A nanobody against the acyl carrier protein AcpK

The nanobody covers a mostly helical surface of AcpK, a polyketide biosynthesis acyl carrier protein from Actinomycetes. Glutamates and aspartates lie there among exposed valines and leucines, with short loops at the edge.

Target sequence: MTAPRPPRGGRAEVERAILAAVAEIVPGVARADITADKHLRDLGADSVDRVEIILSVLDRLGVREPLASFSDLPNIGALTEFLYERMGK

Starting nanobody: QVQLQESGGGLVQAGGSLRLSCAVSGITISFYRMYWYRQAPGKQRELVAIILNDGEPHYADSAKGRFTISRDNTKNTVYLQMDNLKPEDTAVYYCNAKISGRNYWGQGTQVTVSS

Backbone model:
Amino acid sequence: MTAPRPPRGGRAEVERAILAAVAEIVPGVARADITADKHLRDLGADSVDRVEIILSVLDRLGVREPLASFSDLPNIGALTEFLYERMGK
Amino acid sequence: QVQLQESGGGLVQAGGSLRLSCAVSGITISFYRMYWYRQAPGKQRELVAIILNDGEPHYADSAKGRFTISRDNTKNTVYLQMDNLKPEDTAVYYCNAKISGRNYWGQGTQVTVSS
Repeated sequence: MTAPRPPRGGRAEVERAILAAVAEIVPGVARADITADKHLRDLGADSVDRVEIILSVLDRLGVREPLASFSDLPNIGALTEFLYERMGK
Repeated sequence: QVQLQESGGGLVQAGGSLRLSCAVSGITISFYRMYWYRQAPGKQRELVAIILNDGEPHYADSAKGRFTISRDNTKNTVYLQMDNLKPEDTAVYYCNAKISGRNYWGQGTQVTVSS
């Protein structure tokens, strides 16, 4: 038996997932500082923090993607678009 | 009920080694990502290492090359081998699991590195 669920998708869902993960994993970052032009390192996330942020976001969005796919993304805007393109697969 | 219990902390001189253990009950650790965090006095808690469910490890820059996360699935236990310890590594070390959006923490084990 399948209950209706809200539609998945939209850049806003991706953005919310990123904001939630950053807030949990890099505490003390102001939400106003989390902007599309920033790389996660610019927010104080070292390499293991960035891995955990990506894993958390993948879990929240139900996206399957190898971690290596994320290593060259230049900023949060690119991360948002990359994830948005892979939602629904 | 998920429980995590750390052990193996203590006082050690700089350059020394310690092995931390996290005994886990209530879940099979090989199905989940497992984490080590630490918190020094007056500092925010920081992630030190992750072991993924397939066994792949990832480390904070401060730990890379000195610390090794591992697990023994038959004992349902996660480890953190800490070598070449520095006074800056002094902290309470916590084991963590994230399951269905909830965080489960151990009580922590104190590591003190004297100069």

All structures and binding outcomes here are computational judgments, not measurements. Numbering runs sequentially along each chain and follows no antibody scheme.

At the start, the binder's Arg33 in CDR1 forms a salt bridge with target Asp59 and rests on Leu55. Target Glu52 pairs with the binder's Lys98 and accepts a hydrogen bond from its Tyr35. Binder Leu47 and Ile50 cover target Val48 and Glu52. Each mutant is built on the baseline, the best design so far, and compared with it.

The way I see it, Y35L/N103S is a large predicted gain for binding. In CDR1, Leu35 gives up the tyrosine's hydrogen bond but still lies against target Glu52. In CDR3, Ser103 hydrogen-bonds to target Glu24, which the asparagine only grazes. Binder Arg33 adds a salt bridge to target Glu52, binder Ile50 reaches target Val51, and binder Asp61 trades a hydrogen bond to target Ser47 for a backbone one with Asp46. The smaller leucine may make room for the arginine, though neither swap is tested alone. Both carry forward.

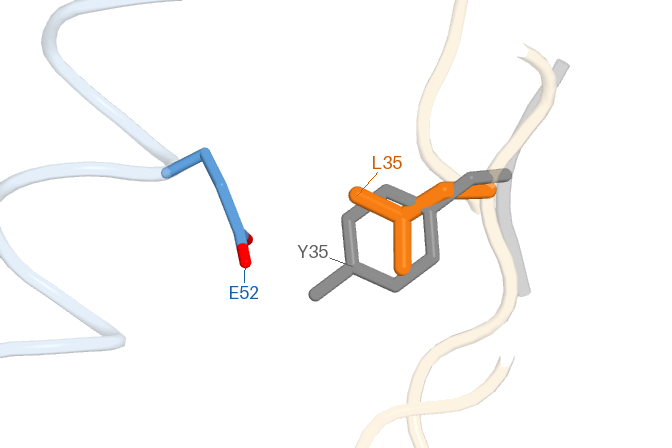
Y35L beside target Glu52, with the old side chain gray, the new one orange and the target's residues blue. Dashes in these pictures mark polar contacts in a single prediction; the text counts only contacts that most of the models share.

It seems from the prediction that the R33N/L35Y mutant binds less strongly than the baseline. Asn33, short and neutral, loses the salt bridges to target Glu52 and Asp59, and both new side chains merely brush Leu55. Binder Lys98 also loses a salt bridge to target Glu24. A new hydrogen bond from binder Tyr37 to target Glu52 apparently cannot compensate, and the baseline stands.

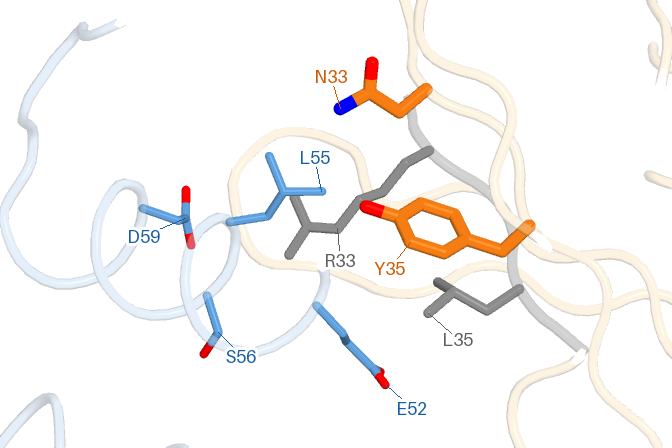
R33N/L35Y with target Glu52, Leu55, Ser56 and Asp59.

Judged against the baseline, the L52I/S103D mutant's predicted hold is far looser, and no reliable pose emerges. In the baseline, Leu52 in CDR2 skims target Leu55 and Leu67, while binder Ser103 bonds to target Glu24. An aspartate facing that glutamate would plausibly repel it, although isoleucine's different branching may also matter. Neither swap is kept.

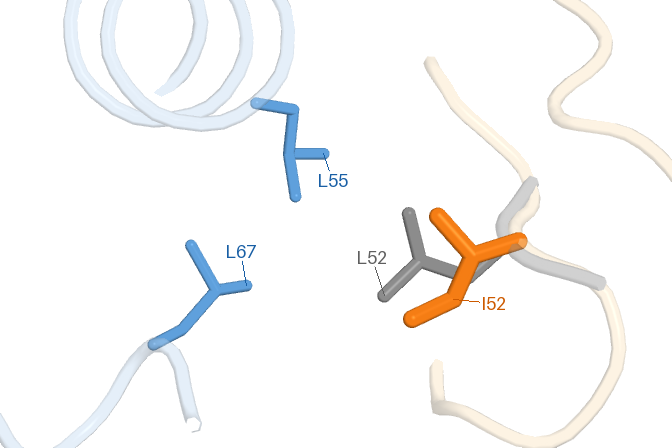
L52I laid onto the baseline pose, near target Leu55 and Leu67.

Per the model, binding after Y59N/G101M moves upward. Position 59 in CDR2 stays at the fringe of target Ser47 and Val48. In CDR3, a glycine that hardly reaches target Asp59 becomes a methionine lying against Arg60. Added packing from this flexible side chain is the more visible explanation, but the swaps arrive together, and both join the baseline.

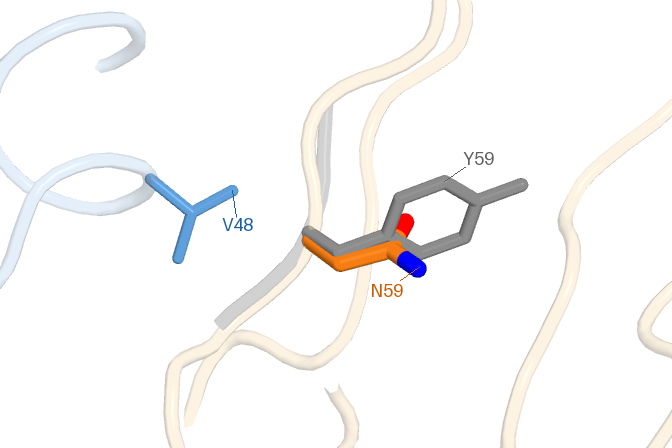
Y59N beside target Val48.

With R33I/M101F, predicted binding weakens sharply. Ile33 meets target Leu55 and Leu67 but cannot pair with the acids, and Phe101 leaves target Arg60 for Asp59 and Gly62. The pose shifts: binder His58 gains a hydrogen bond to target Ser47, while binder Leu35 and Ile50 come off target Glu52 and binder Lys98 parts from target Glu24. Hydrophobic contact seems a poor substitute for charge pairing here, and the mutant is dropped.

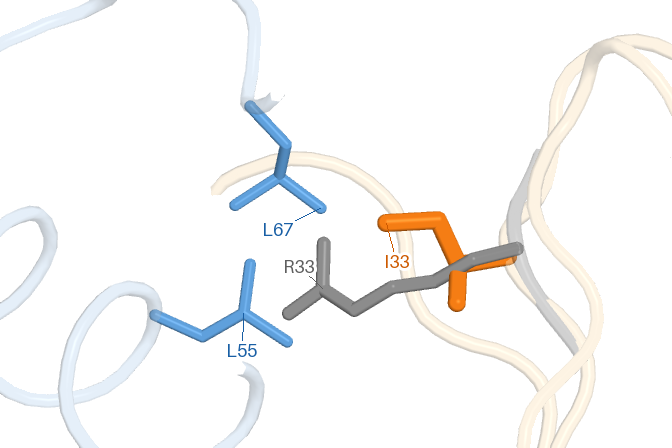
R33I near target Leu55 and Leu67, with the old binder laid onto the new pose.

The computed verdict on R33L/L35T is strongly detrimental, and the binder cannot be placed with confidence. These CDR1 swaps remove the charge that pairs with target Glu52 and Asp59 and shorten the side chain resting on Glu52. Together they probably undermine the grip on that glutamate, and neither stays.

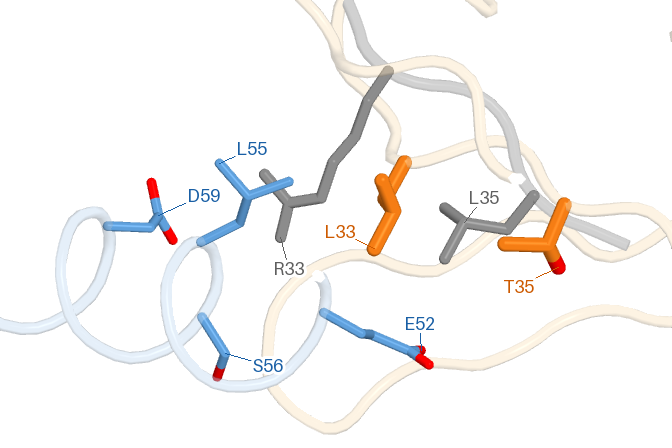
R33L/L35T with target Glu52, Leu55, Ser56 and Asp59.

I read R33K/K98F as a predicted loss, leaving the baseline unchanged. In a different pose, Lys33 keeps target Asp59 and Leu55 but misses Glu52. Phe98 in CDR3 lies on target Glu52 and Leu55, forfeiting the lysine's salt bridges to Glu24 and Glu52. Covering an acid while removing its positive partners is likely to be costly.

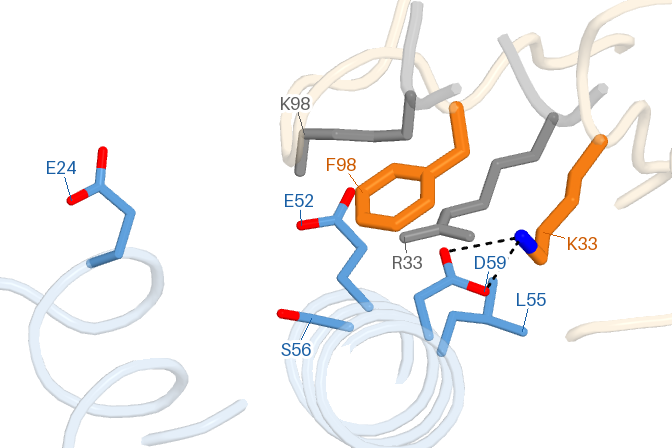
R33K/K98F with target Glu24, Glu52, Leu55 and Asp59.

The R33K/N59R mutant appears, as modelled, to bind far less strongly than the baseline and is set aside. It has no dependable pose to interpret. Lysine keeps the charge but lacks the broad guanidinium group that may let arginine span target Glu52 and Asp59. Binder Arg59 also adds bulk and charge near target Ser47 and Val48, so either swap could be responsible.

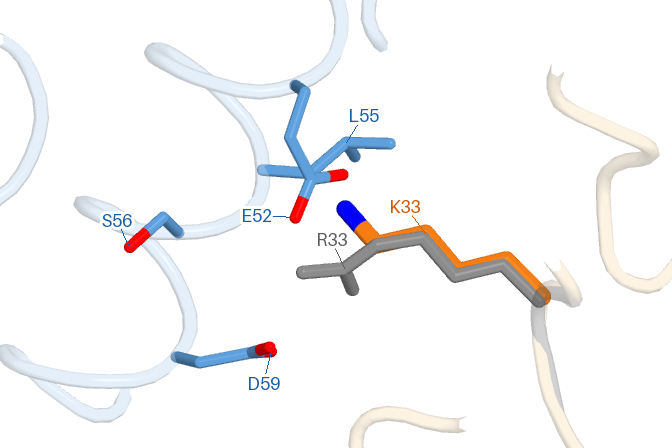
R33K laid onto the baseline pose, with target Glu52, Leu55, Ser56 and Asp59.

Next to the baseline, L35Y/I50L has a much looser computed hold. Tyr35 regains its hydrogen bond to target Glu52, but binder Arg33 loses its salt bridge there. Leu50 in CDR2 keeps target Val48 and Val51 while losing Glu52, and binder Met101 leaves target Arg60. New hydrogen bonds from binder Asn59 and Asp61 to target Ser47 do not rescue the mutant, which is discarded. This fits the idea that tyrosine crowds out the arginine, without proving it.

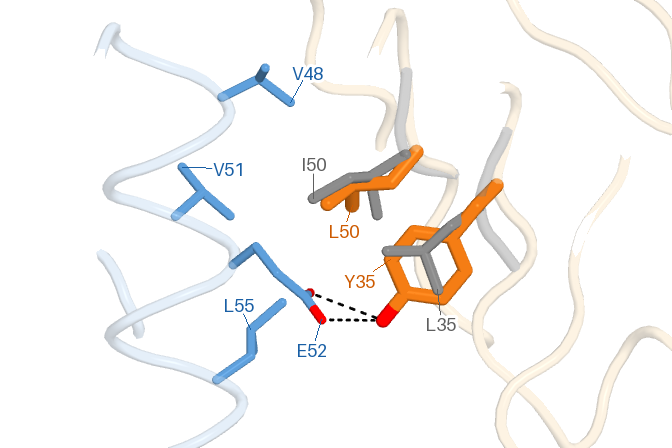
L35Y/I50L with target Val48, Val51, Glu52 and Leu55.

Modelled binding after R33I/I50S moves steeply downward, with no settled pose. Isoleucine cannot form the arginine's salt bridges, and the small, polar serine is unlikely to cover target Val48, Val51 and Glu52 as Ile50 does. The baseline keeps both of its residues.

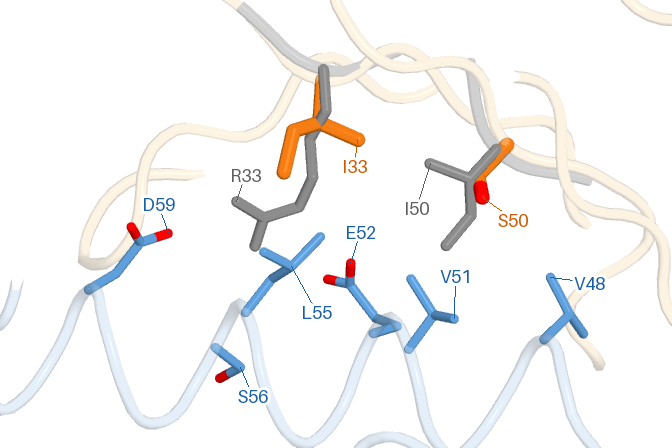
R33I/I50S laid onto the baseline pose, with target Val48, Val51, Glu52, Leu55 and Asp59.

With L52N/M101E, binding is expected to weaken greatly, and the binder's placement becomes uncertain. Asn52 puts a polar group near target Leu55. Glu101 could in principle pair with target Arg60, but it also brings negative charge close to Asp59 and replaces the methionine's packing, which may outweigh any attraction. Neither swap carries forward.

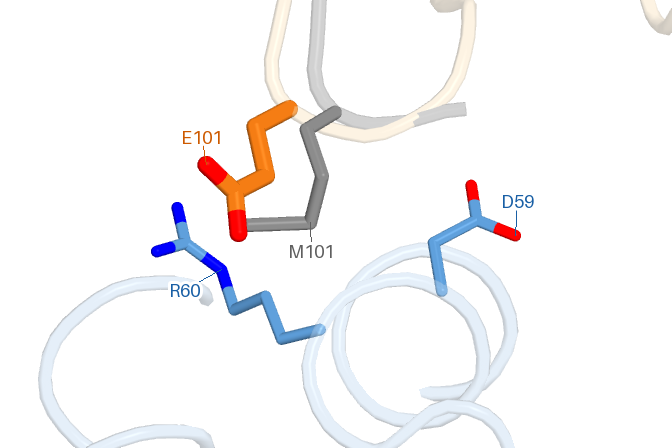
M101E laid onto the baseline pose, beside target Asp59 and Arg60.

For I50V/L52F, the predicted verdict is severely detrimental, with no trustworthy pose. Both CDR2 swaps stay hydrophobic, which suggests that shape matters: valine may fall short of target Val48, Val51 and Glu52, or phenylalanine may crowd Leu55 and Leu67. The baseline remains.

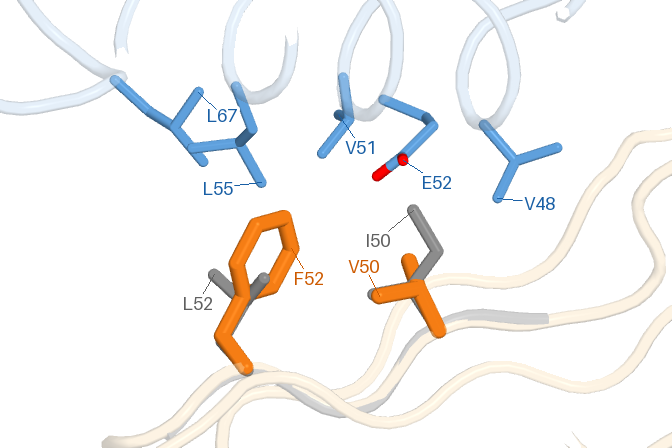
I50V/L52F laid onto the baseline pose, with target Val48, Val51, Glu52, Leu55 and Leu67.

As I see it, I50H/H58Y is a large computed loss, and it is not kept. Both original CDR2 residues sit against target Val51, with Ile50 also covering Val48 and Glu52. A polar ring at 50 and a larger ring at 58 may fit this patch badly, though there is no credible pose to confirm it.

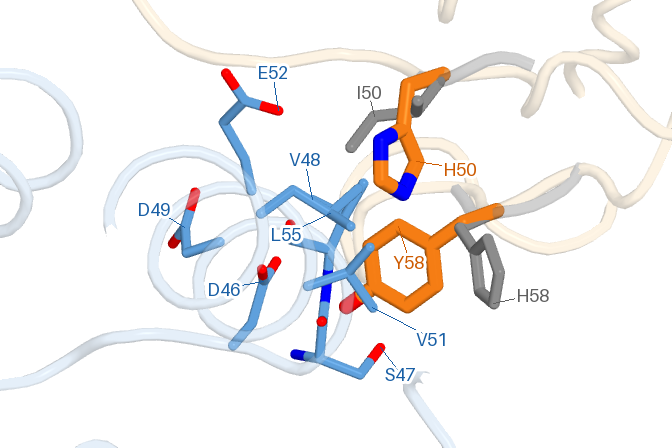
I50H/H58Y laid onto the baseline pose, with target residues including Ser47, Val48, Val51 and Glu52.

It seems that the F31N/N59M mutant binds more strongly than the baseline in the model. Position 31 in CDR1 has no consistent target contact before or after, and Met59 only skirts target Ser47 and Val48, as the asparagine does. The contacts do not explain the gain. Both swaps enter the baseline.

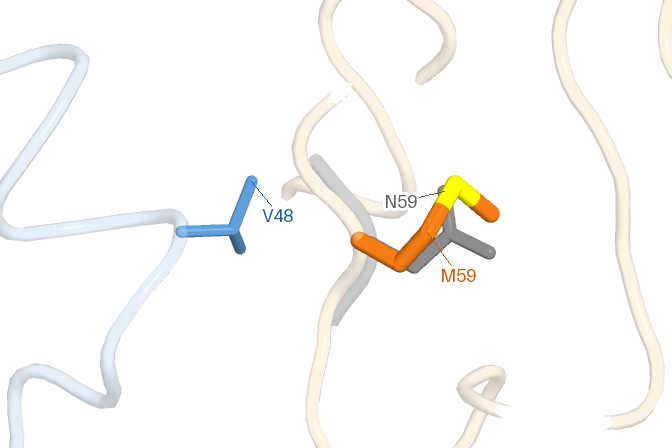
N59M beside target Val48.

Against that baseline, the predicted hold of H58K/M59K is far looser, and no convincing pose is found. The swaps remove the histidine ring from target Val51 and put adjacent positive charges near uncharged Ser47, Val48 and Val51. Lysines may find no partner on this part of an otherwise acidic surface. Both are left behind.

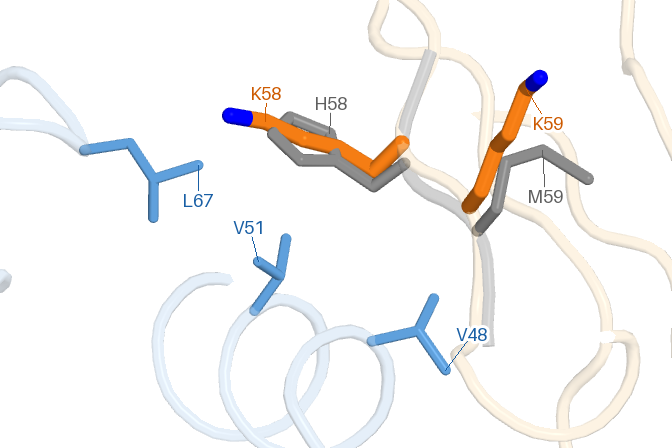
H58K/M59K laid onto the baseline pose, with target Val48, Val51 and Leu67.

Per the model, binding after R33I/L52S falls a long way, so the baseline holds. Ile33 exchanges the salt bridges for contact with target Leu55 and Leu67, and Ser52 grazes Leu67 where the leucine grazes Leu55. The pose shifts much as with R33I/M101F. Binder His58 gains target Ser47, binder Leu35 and Ile50 lose target Glu52, and binder Lys98 gives up target Glu24 and leans on Leu55. The repetition points to the shared R33I swap as the likely cause of the shift.

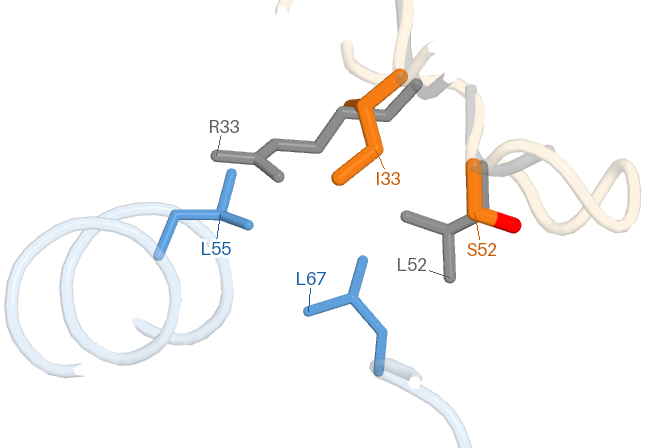
R33I/L52S near target Leu55 and Leu67, with the old binder laid onto the new pose.

The best design overall carries F31N/Y35L/Y59M/G101M/N103S. Its interface is modelled with confidence, and its predicted binding is far better than the starting nanobody's.

Final nanobody: QVQLQESGGGLVQAGGSLRLSCAVSGITISNYRMLWYRQAPGKQRELVAIILNDGEPHMADSAKGRFTISRDNTKNTVYLQMDNLKPEDTAVYYCNAKISMRSYWGQGTQVTVSS

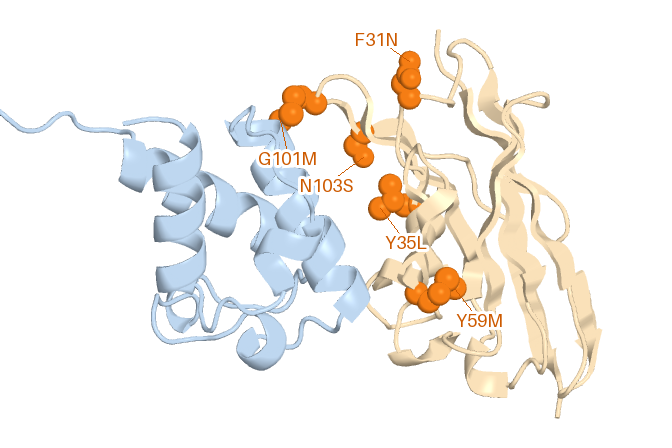
The final complex, with the target pale blue, the binder pale orange and side chains that differ from the start as orange spheres.

The predictions favor a binder that meets this target's acids with well-placed positive charges: Arg33 spanning target Glu52 and Asp59, and Lys98 spanning target Glu24 and Glu52. Around them they favor closely fitted packing, with binder Leu35, Leu47 and Ile50 covering the target's Val48, Val51 and Glu52 patch, and binder His58 against target Val51. In CDR3, a flexible, neutral Met101 over target Asp59 and Arg60 and a small hydrogen-bonding Ser103 each belong to a favorable pair of swaps, as do binder Asn31 and Met59, whose roles are unexplained.

Every mutant that replaces binder Arg33, Ile50, Leu52, His58 or Lys98 fares worse, although paired swaps leave individual blame uncertain. The predictions also argue against restoring tyrosine at binder position 35, placing acids at 101 or 103, and adding positive charge at 58 or 59.